User: The target is a Nudix hydrolase domain-containing protein from Nostocales.

Target sequence: MSRKAKKVFKQSGVIPYRVTNGKIEVLLVTTSDCKNWVIPKGGICNGMSPPASAAKEAWEEAGVIGEVDRNELGTYKYRKKGKIYQVKTFLLAVETVLSDWPEANQRRRQWLDPSKAIKRVKKASLKQILKGFS

Starting binder: MSEEKLEELEKILEEIKKIVKEMVKEKVKNEETKEEIIEFIERLKAGGKSAEAVLSALYPLVSLSMGESEEGEKLVKKFYELLEKWRKVEQ

Computed backbone of the complex, before any changes:
């Protein structure tokens, strides 16, 4: 029995976080249709490392800039329109939250403690990534 | 890391900051956002950072100049040249 090769689209993303008074918060964004809460993520730009590409997505989608830990926290998959996406996930220690950013009119963002963030996201594989953080 | 290497990396970082601030001043129109970004750039320190950490932190800003003009591409090229200098020093 042979298995068909399935194309997996490679993405990278970050969990943006900050520490305020010893408490950790993570930043989630909505999908562009505003139906789901997720981490910032997108296709890996040609010639760019996954962490640097994920940092660009964080700025574009969430309006945050900071330092990305090059050590991958984990990887999760999701399906959209018949395609399989694999997201290499990194931590981003947020240094600056911008007042305006490229997708500010298309997405909402929200700071949440990790337990609330885990409850907010729908994908079990993304929940597992968030649990590994906390 | 030796203090000599750290001092050399700080000099390279100052050159990087100059270039990236020029990109931001030219490409970011909202004044409040520009000020926020410039403050971020000015706070950067070389200690404890690899070239990859510098790249990942600044790439969103550098990308503003990519594919925009001949002058923008010259700044992008200089940025990557400075990153290569960083990589050689940190080895």
């Amino acid at each position: 029995m042979s298995r068909k090769a399935k194309k997996v689209f490679k993405q990278s993303g970050v969990i943006p976080y900050r520490v305020t008074n010893g408490k950790i918060e993570v930043l989630l964004v909505t999908t562009s249709d505003c139906k789901n809460w997720v981490i910032p993520k997108g296709g890996i730009c040609n010639g760019m490392s996954p962490p640097a590409s994920a940092a660009k997505e964080a700025w574009e989608e969430a309006g945050v800039i900071g330092e990305v830990d090059r050590n991958e926290l984990g990887t999760y998959k999701y399906r959209k329109k018949g395609k399989i996406y694999q997201v290499k996930t990194f931590l981003l220690a947020v240094e600056t939250v911008l007042s305006d950013w490229p997708e500010a009119n298309q997405r909402r963002r929200q700071w949440l403690d990790p337990s609330k963030a885990i409850k907010r996201v729908k994908k079990a594989s993304l929940k597992q990534i968030l649990k590994g953080f906390s | 890391m030796s203090e000599e290497k750290l001092e050399e990396l700080e000099k390279i970082l100052e050159e990087i900051k100059k270039i990236v601030k020029e990109m931001v001043k030219e490409k970011v129109k909202n004044e409040e956002t520009k000020e926020e970004i410039i403050e971020f750039i000015e706070r950067l320190k070389a200690g404890g950072k690899s070239a990859e950490a510098v790249l990942s932190a600044l790439y969103p800003l550098v990308s503003l100049s990519m594919g925009e003009s001949e002058e923008g591409e010259k700044l992008v090229k200089k940025f990557y040249e400075l990153l290569e200098k960083w990589r050689k020093v940190e080895q």

Advisor: All structures and effects described here come from computation, not from experiment.

User: What does S56D do to the binder?

Advisor: S56D is computed to be favorable and is carried forward. The binder's Ser56, in helix 3, rests against target Ala52 and Val68. Asp56 lies against target Pro51, Ala52 and Arg70 and forms a salt bridge with that arginine. The charge pairing probably outweighs the loss of a hydrogen bond between binder Glu52 and target Ser49.

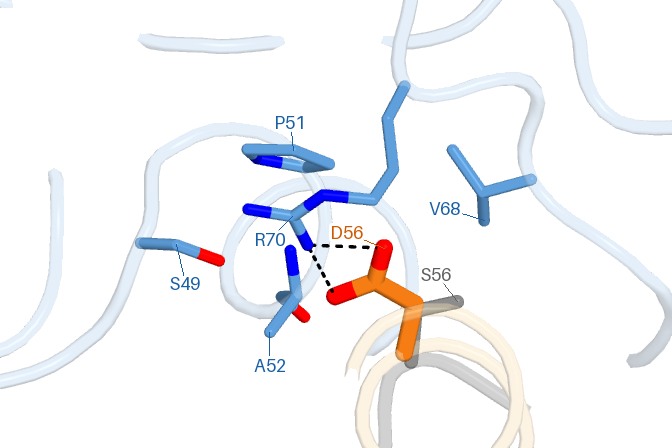
S56D near target Ala52, Val68 and Arg70, with the old side chain gray, the new one orange and target residues blue. Here and below, any dashes link polar atoms that lie close in one sampled model; the text goes by what most predictions agree on, which may be fewer bonds.

User: What about E36W with D56Q?

Advisor: The modelled interaction gets much weaker. In helix 2, tryptophan replaces a glutamate that hydrogen bonds to target Ser99, while Gln56 lacks the charge that pairs with target Arg70. Either loss could matter, but the mutant cannot be placed reliably on the target.

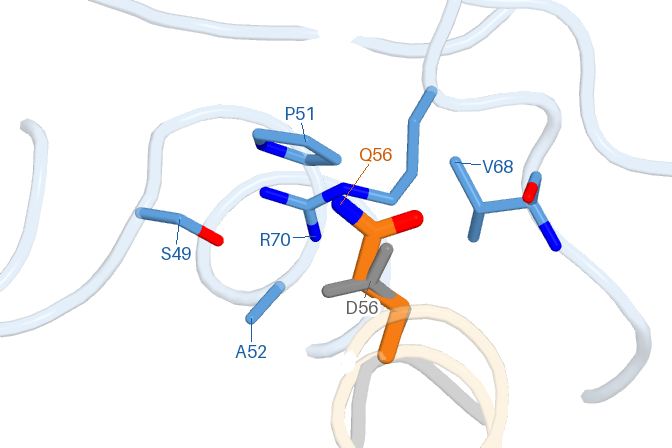
D56Q laid onto the earlier design's pose, near target Pro51, Ala52 and Arg70.

User: How does F40Y fare?

Advisor: It is expected to hurt, so Phe40 stays. This helix 2 ring sits against target Ile65, Gly66 and Glu95. Tyrosine keeps Ile65 and Glu95 but loses Gly66, suggesting that the added hydroxyl disturbs how the ring settles.

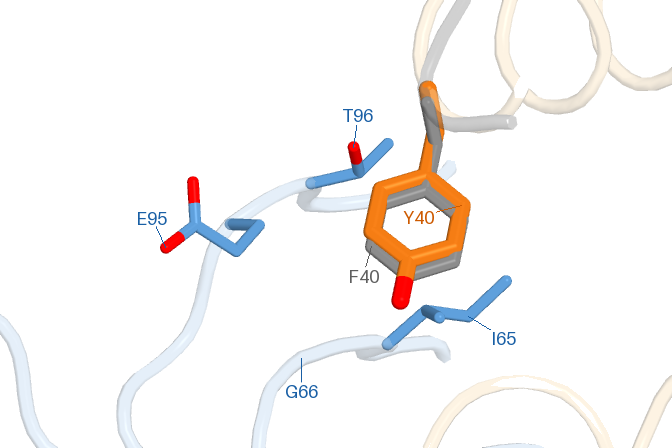
F40Y beside target Ile65, Gly66 and Glu95.

User: And E36Q together with S65A?

Advisor: The modelled interaction gets stronger, and both swaps join the best design so far. Like glutamate, Gln36 touches target Leu98 and hydrogen bonds to Ser99, but it adds a bond to the target's Val97 backbone. An amide can donate hydrogen bonds as well as accept them, which may suit this stretch of backbone. Binder position 65 has no lasting target contact before or after, though alanine could stabilize helix 3, so the credit cannot be divided.

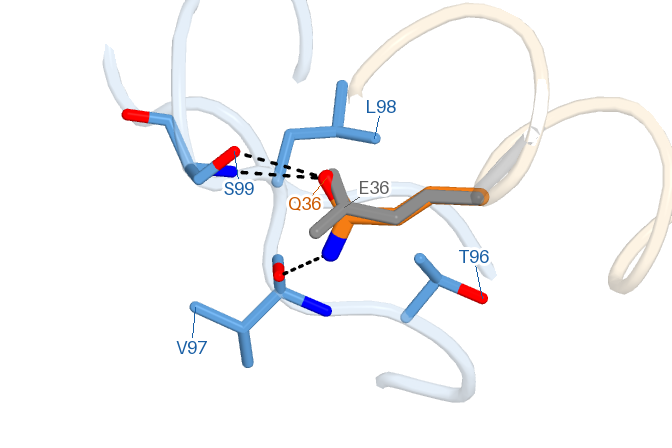
E36Q beside target Val97, Leu98 and Ser99.

User: What happens with T33K and F40T?

Advisor: This mutant is computed to be strongly unfavorable, and its binding position is uncertain. The binder's Thr33 only grazes target Leu98, Ser99 and Asp100, and lysine adds length and charge there. Threonine at 40 is probably too small to cover the target's Ile65 patch, but neither swap is tested alone.

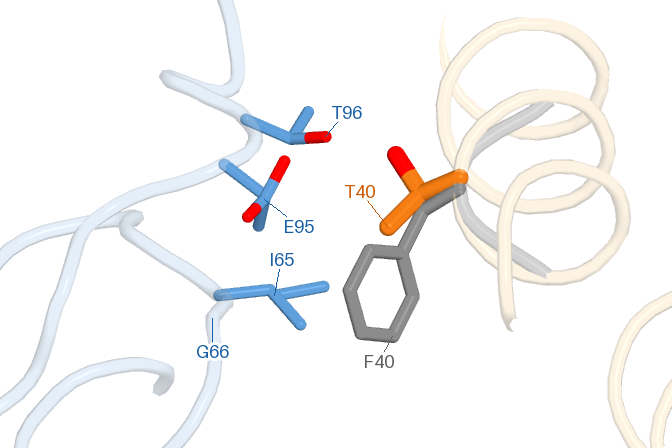
F40T superimposed on the earlier design's pose, with target Ile65, Gly66 and Glu95.

User: Suppose F40N is paired with A57S.

Advisor: That is expected to hurt badly. Asn40 hydrogen bonds to target Glu95 and Thr96 but gives up the ring's packing. Binder residue 57 stays marginal, brushing target Gly66 as alanine and also Glu67 and Val68 as serine. The polar bonds may be a poor trade for buried nonpolar surface, although Ser57 could share the blame.

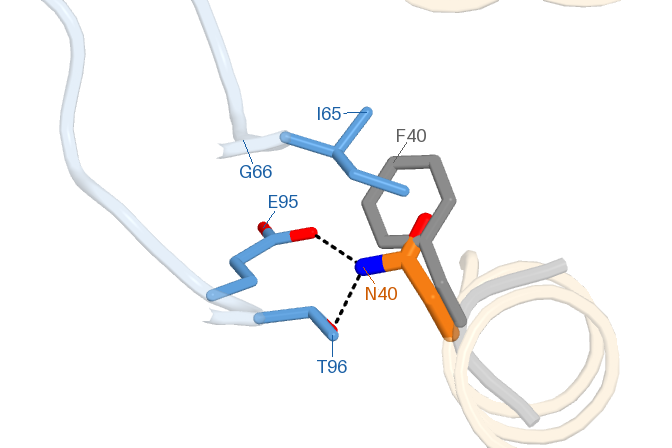
F40N among target Ile65, Gly66, Glu95 and Thr96.

User: What does Q36I do?

Advisor: It makes the modelled interaction far weaker, leaving no dependable binding arrangement. Isoleucine might seem a good neighbor for target Leu98, but its side chain cannot replace Gln36's hydrogen bonds to target Val97 and Ser99. The position appears to need a polar group.

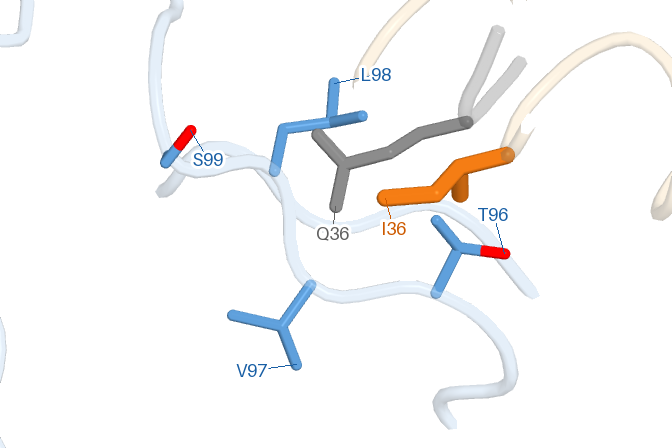
Q36I with target Val97, Leu98 and Ser99.

User: How about R43S plus L64Y?

Advisor: The pair is computed to be very unfavorable. Arg43, in binder helix 2, hydrogen bonds to target Thr96 and the Glu95 backbone, whereas the short serine scarcely reaches Glu95. Tyr64 meets target Trp59 as leucine does, but binder Tyr59 loses contact with target Lys56. The missing hydrogen bonds and the bulkier ring are both plausible causes.

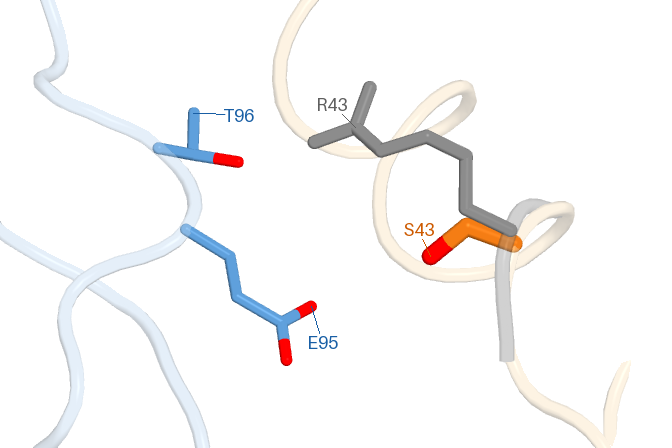
R43S beside target Glu95 and Thr96.

User: And L64I?

Advisor: L64I is expected to help, and it is kept. Both side chains lie against target Trp59 from helix 3, and binder Asp56 loses a hydrogen bond to target Ser49, so the contacts do not explain the gain. Isoleucine's branching may simply fit the indole better.

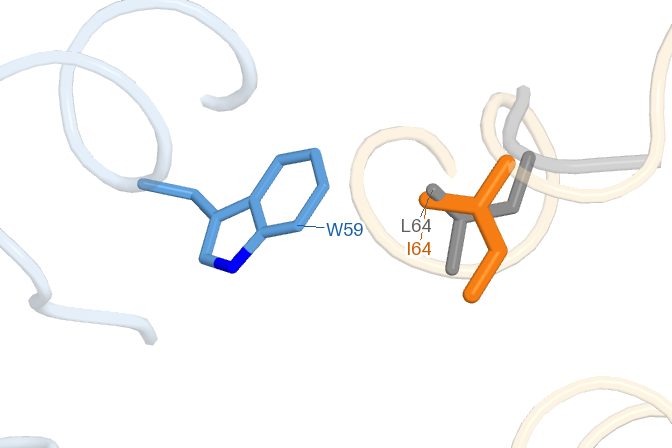
L64I next to target Trp59.

User: What comes of E39N with F40W?

Advisor: The modelled interaction weakens sharply. Binder position 39 makes no consistent target contact either way. Trp40 retains the phenylalanine's partners and adds a hydrogen bond to target Glu95, but binder Arg43 and Asp56 lose their bonds to the target backbone at Glu95 and Ala52, and binder Leu55 leaves target Met48. The larger ring may unsettle the interface, though an effect of Asn39 cannot be excluded.

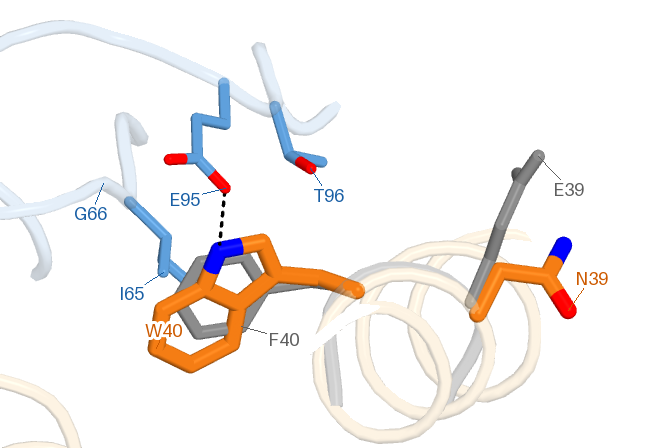
F40W and E39N with target Ile65, Gly66, Glu95 and Thr96.

User: What about A53N and L61F?

Advisor: Together they are computed to be favorable, and both enter the best design so far. In helix 3, Leu61 has no stable target contact, while Phe61 reaches target Ile65. Ala53 skims target Arg70, and Asn53 skims both Val68 and Arg70. Binder Thr33 also settles against target Leu98. Extra hydrophobic burial is a reasonable explanation, but neither swap is isolated.

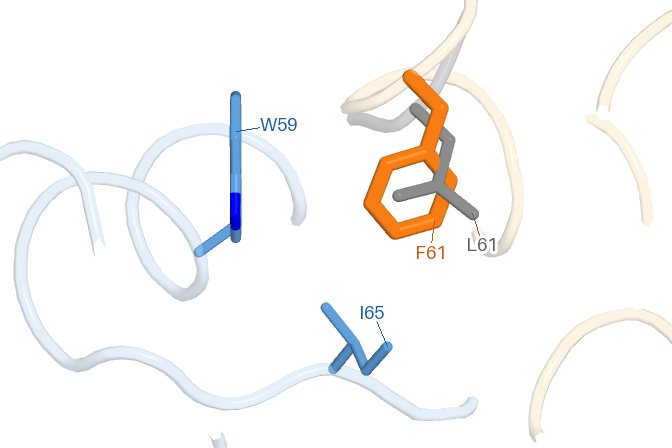
L61F near target Trp59 and Ile65.

User: How does Y59G turn out?

Advisor: The modelled interaction gets weaker. The binder's Tyr59 spreads across target Cys45, Met48, Ala52 and Lys56, while glycine hardly meets Met48. Binder Ile37 picks up target Trp59 and Ile65, but that apparently cannot make up for the missing ring. Glycine may also loosen helix 3.

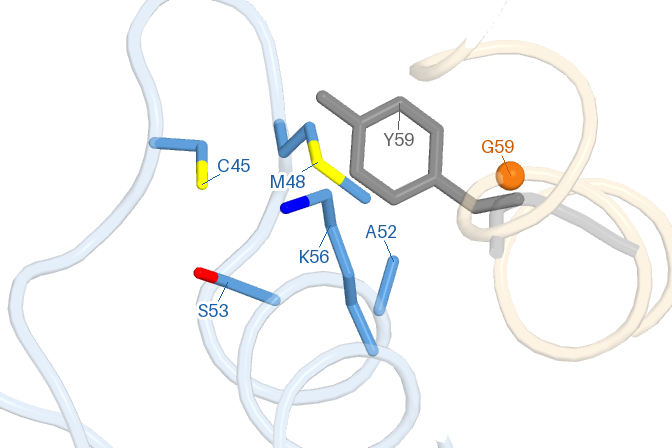
Y59G with target Cys45, Met48, Ala52 and Lys56.

User: And P60V combined with F61M?

Advisor: These swaps are expected to hurt a great deal, and the binder shifts on the target. Pro60 nestles against target Ala55, Lys56 and Trp59, whereas valine meets Met48 and Lys56. Residue 61 trades target Ile65 for Trp59. Binder Arg43 gains a salt bridge to target Glu95, but binder Lys49 loses one to target Glu67. The original pair probably helps seat helix 3.

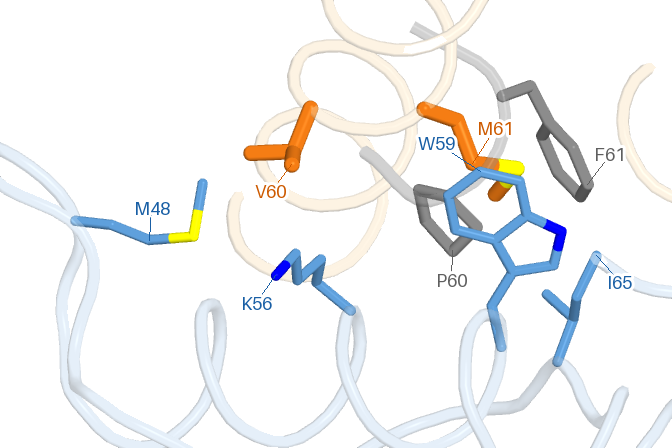
P60V and F61M near target Met48, Lys56, Trp59 and Ile65, with the old binder laid onto the new pose.

User: What does F40Y do alongside Y59M?

Advisor: The mutant is computed to be unfavorable. Here Tyr40 keeps the ring's packing and hydrogen bonds to the target's Gly66 backbone. Met59 holds on to target Met48 and Ala52 but loses Cys45 and Lys56, perhaps because a slim chain covers less surface than a ring. Since F40Y alone also sets an earlier design back, either swap may contribute.

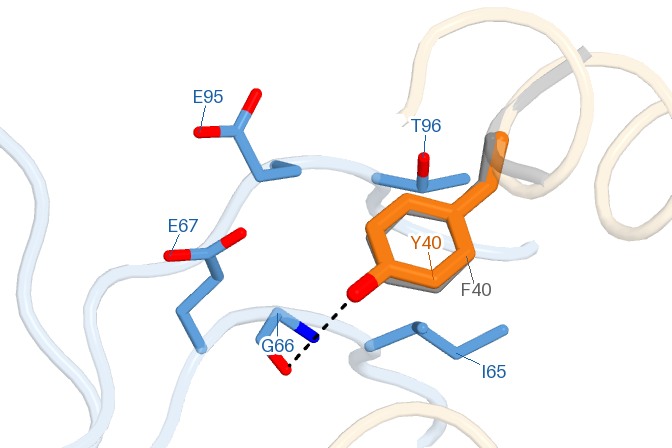
F40Y near target Ile65, Gly66, Glu67 and Glu95.

User: And F40Y with D56A?

Advisor: The modelled interaction gets far weaker. Tyr40 again bonds to the target's Gly66 backbone. Ala56 touches only target Ala52, giving up aspartate's bond to that residue's backbone, its contacts with Pro51 and Val68, and its salt bridge to Arg70. The salt bridge from binder Lys49 to target Glu67 also goes. This fits an important role for Asp56, although D56A is not tested alone.

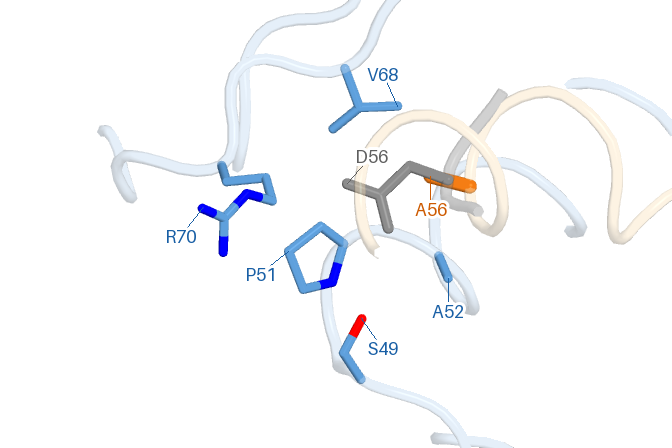
D56A among target Pro51, Ala52, Val68 and Arg70.

User: What about F40L with A57N?

Advisor: This is computed to be highly unfavorable, with no trustworthy placement on the target. Leucine is hydrophobic but lacks the flat face that Phe40 presents to target Ile65, Gly66 and Glu95, and Asn57 might crowd target Gly66, which alanine only brushes. Both explanations are tentative.

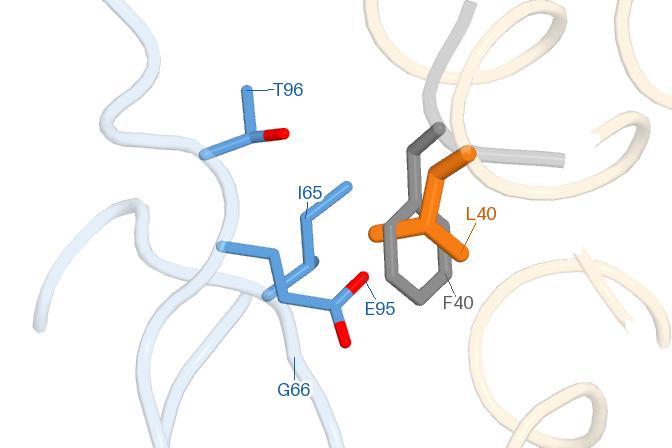
F40L beside target Ile65, Gly66 and Glu95.

User: Which design comes out best overall, and what does this target want from a binder?

Advisor: The best design carries E36Q, A53N, S56D, L61F, L64I and S65A. Its modelled interaction is much stronger than the starting binder's, and its interface is predicted with confidence.

Final binder: MSEEKLEELEKILEEIKKIVKEMVKEKVKNEETKEQIIEFIERLKAGGKSAENVLDALYPFVSIAMGESEEGEKLVKKFYELLEKWRKVEQ

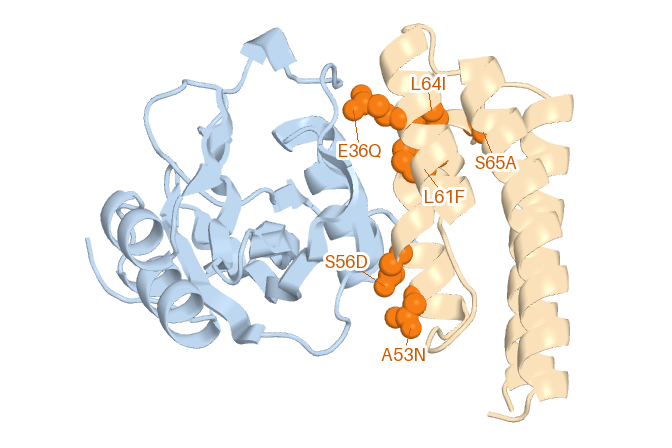
The final complex, with the target pale blue, the binder pale orange and side chains that differ from the start as orange spheres.

On binder helix 2, the predictions favor a phenylalanine flanked by hydrogen bonding side chains. Phe40 covers target Ile65, Gly66 and Glu95, Gln36 bonds to the target backbone at Val97 and Ser99, and the long Arg43 reaches target Thr96.

On helix 3, they favor a negative charge, Asp56, opposite target Arg70, followed by rings and nonpolar side chains. The binder's Tyr59 spans the surface around target Met48, and its compact Pro60 fits against target Ala55, Lys56 and Trp59. Phe61, which arrives together with Asn53, meets target Ile65, and Ile64 suits target Trp59.

The predictions argue against a nonpolar side chain at binder position 36, removing the charge at 56 or the ring at 59, and replacing Arg43 or Pro60, though much of that evidence comes from paired swaps. Every mutant that replaces Phe40 is expected to hurt, even when it gains hydrogen bonds, so an extra bond there is no reason to give up the plain aromatic ring.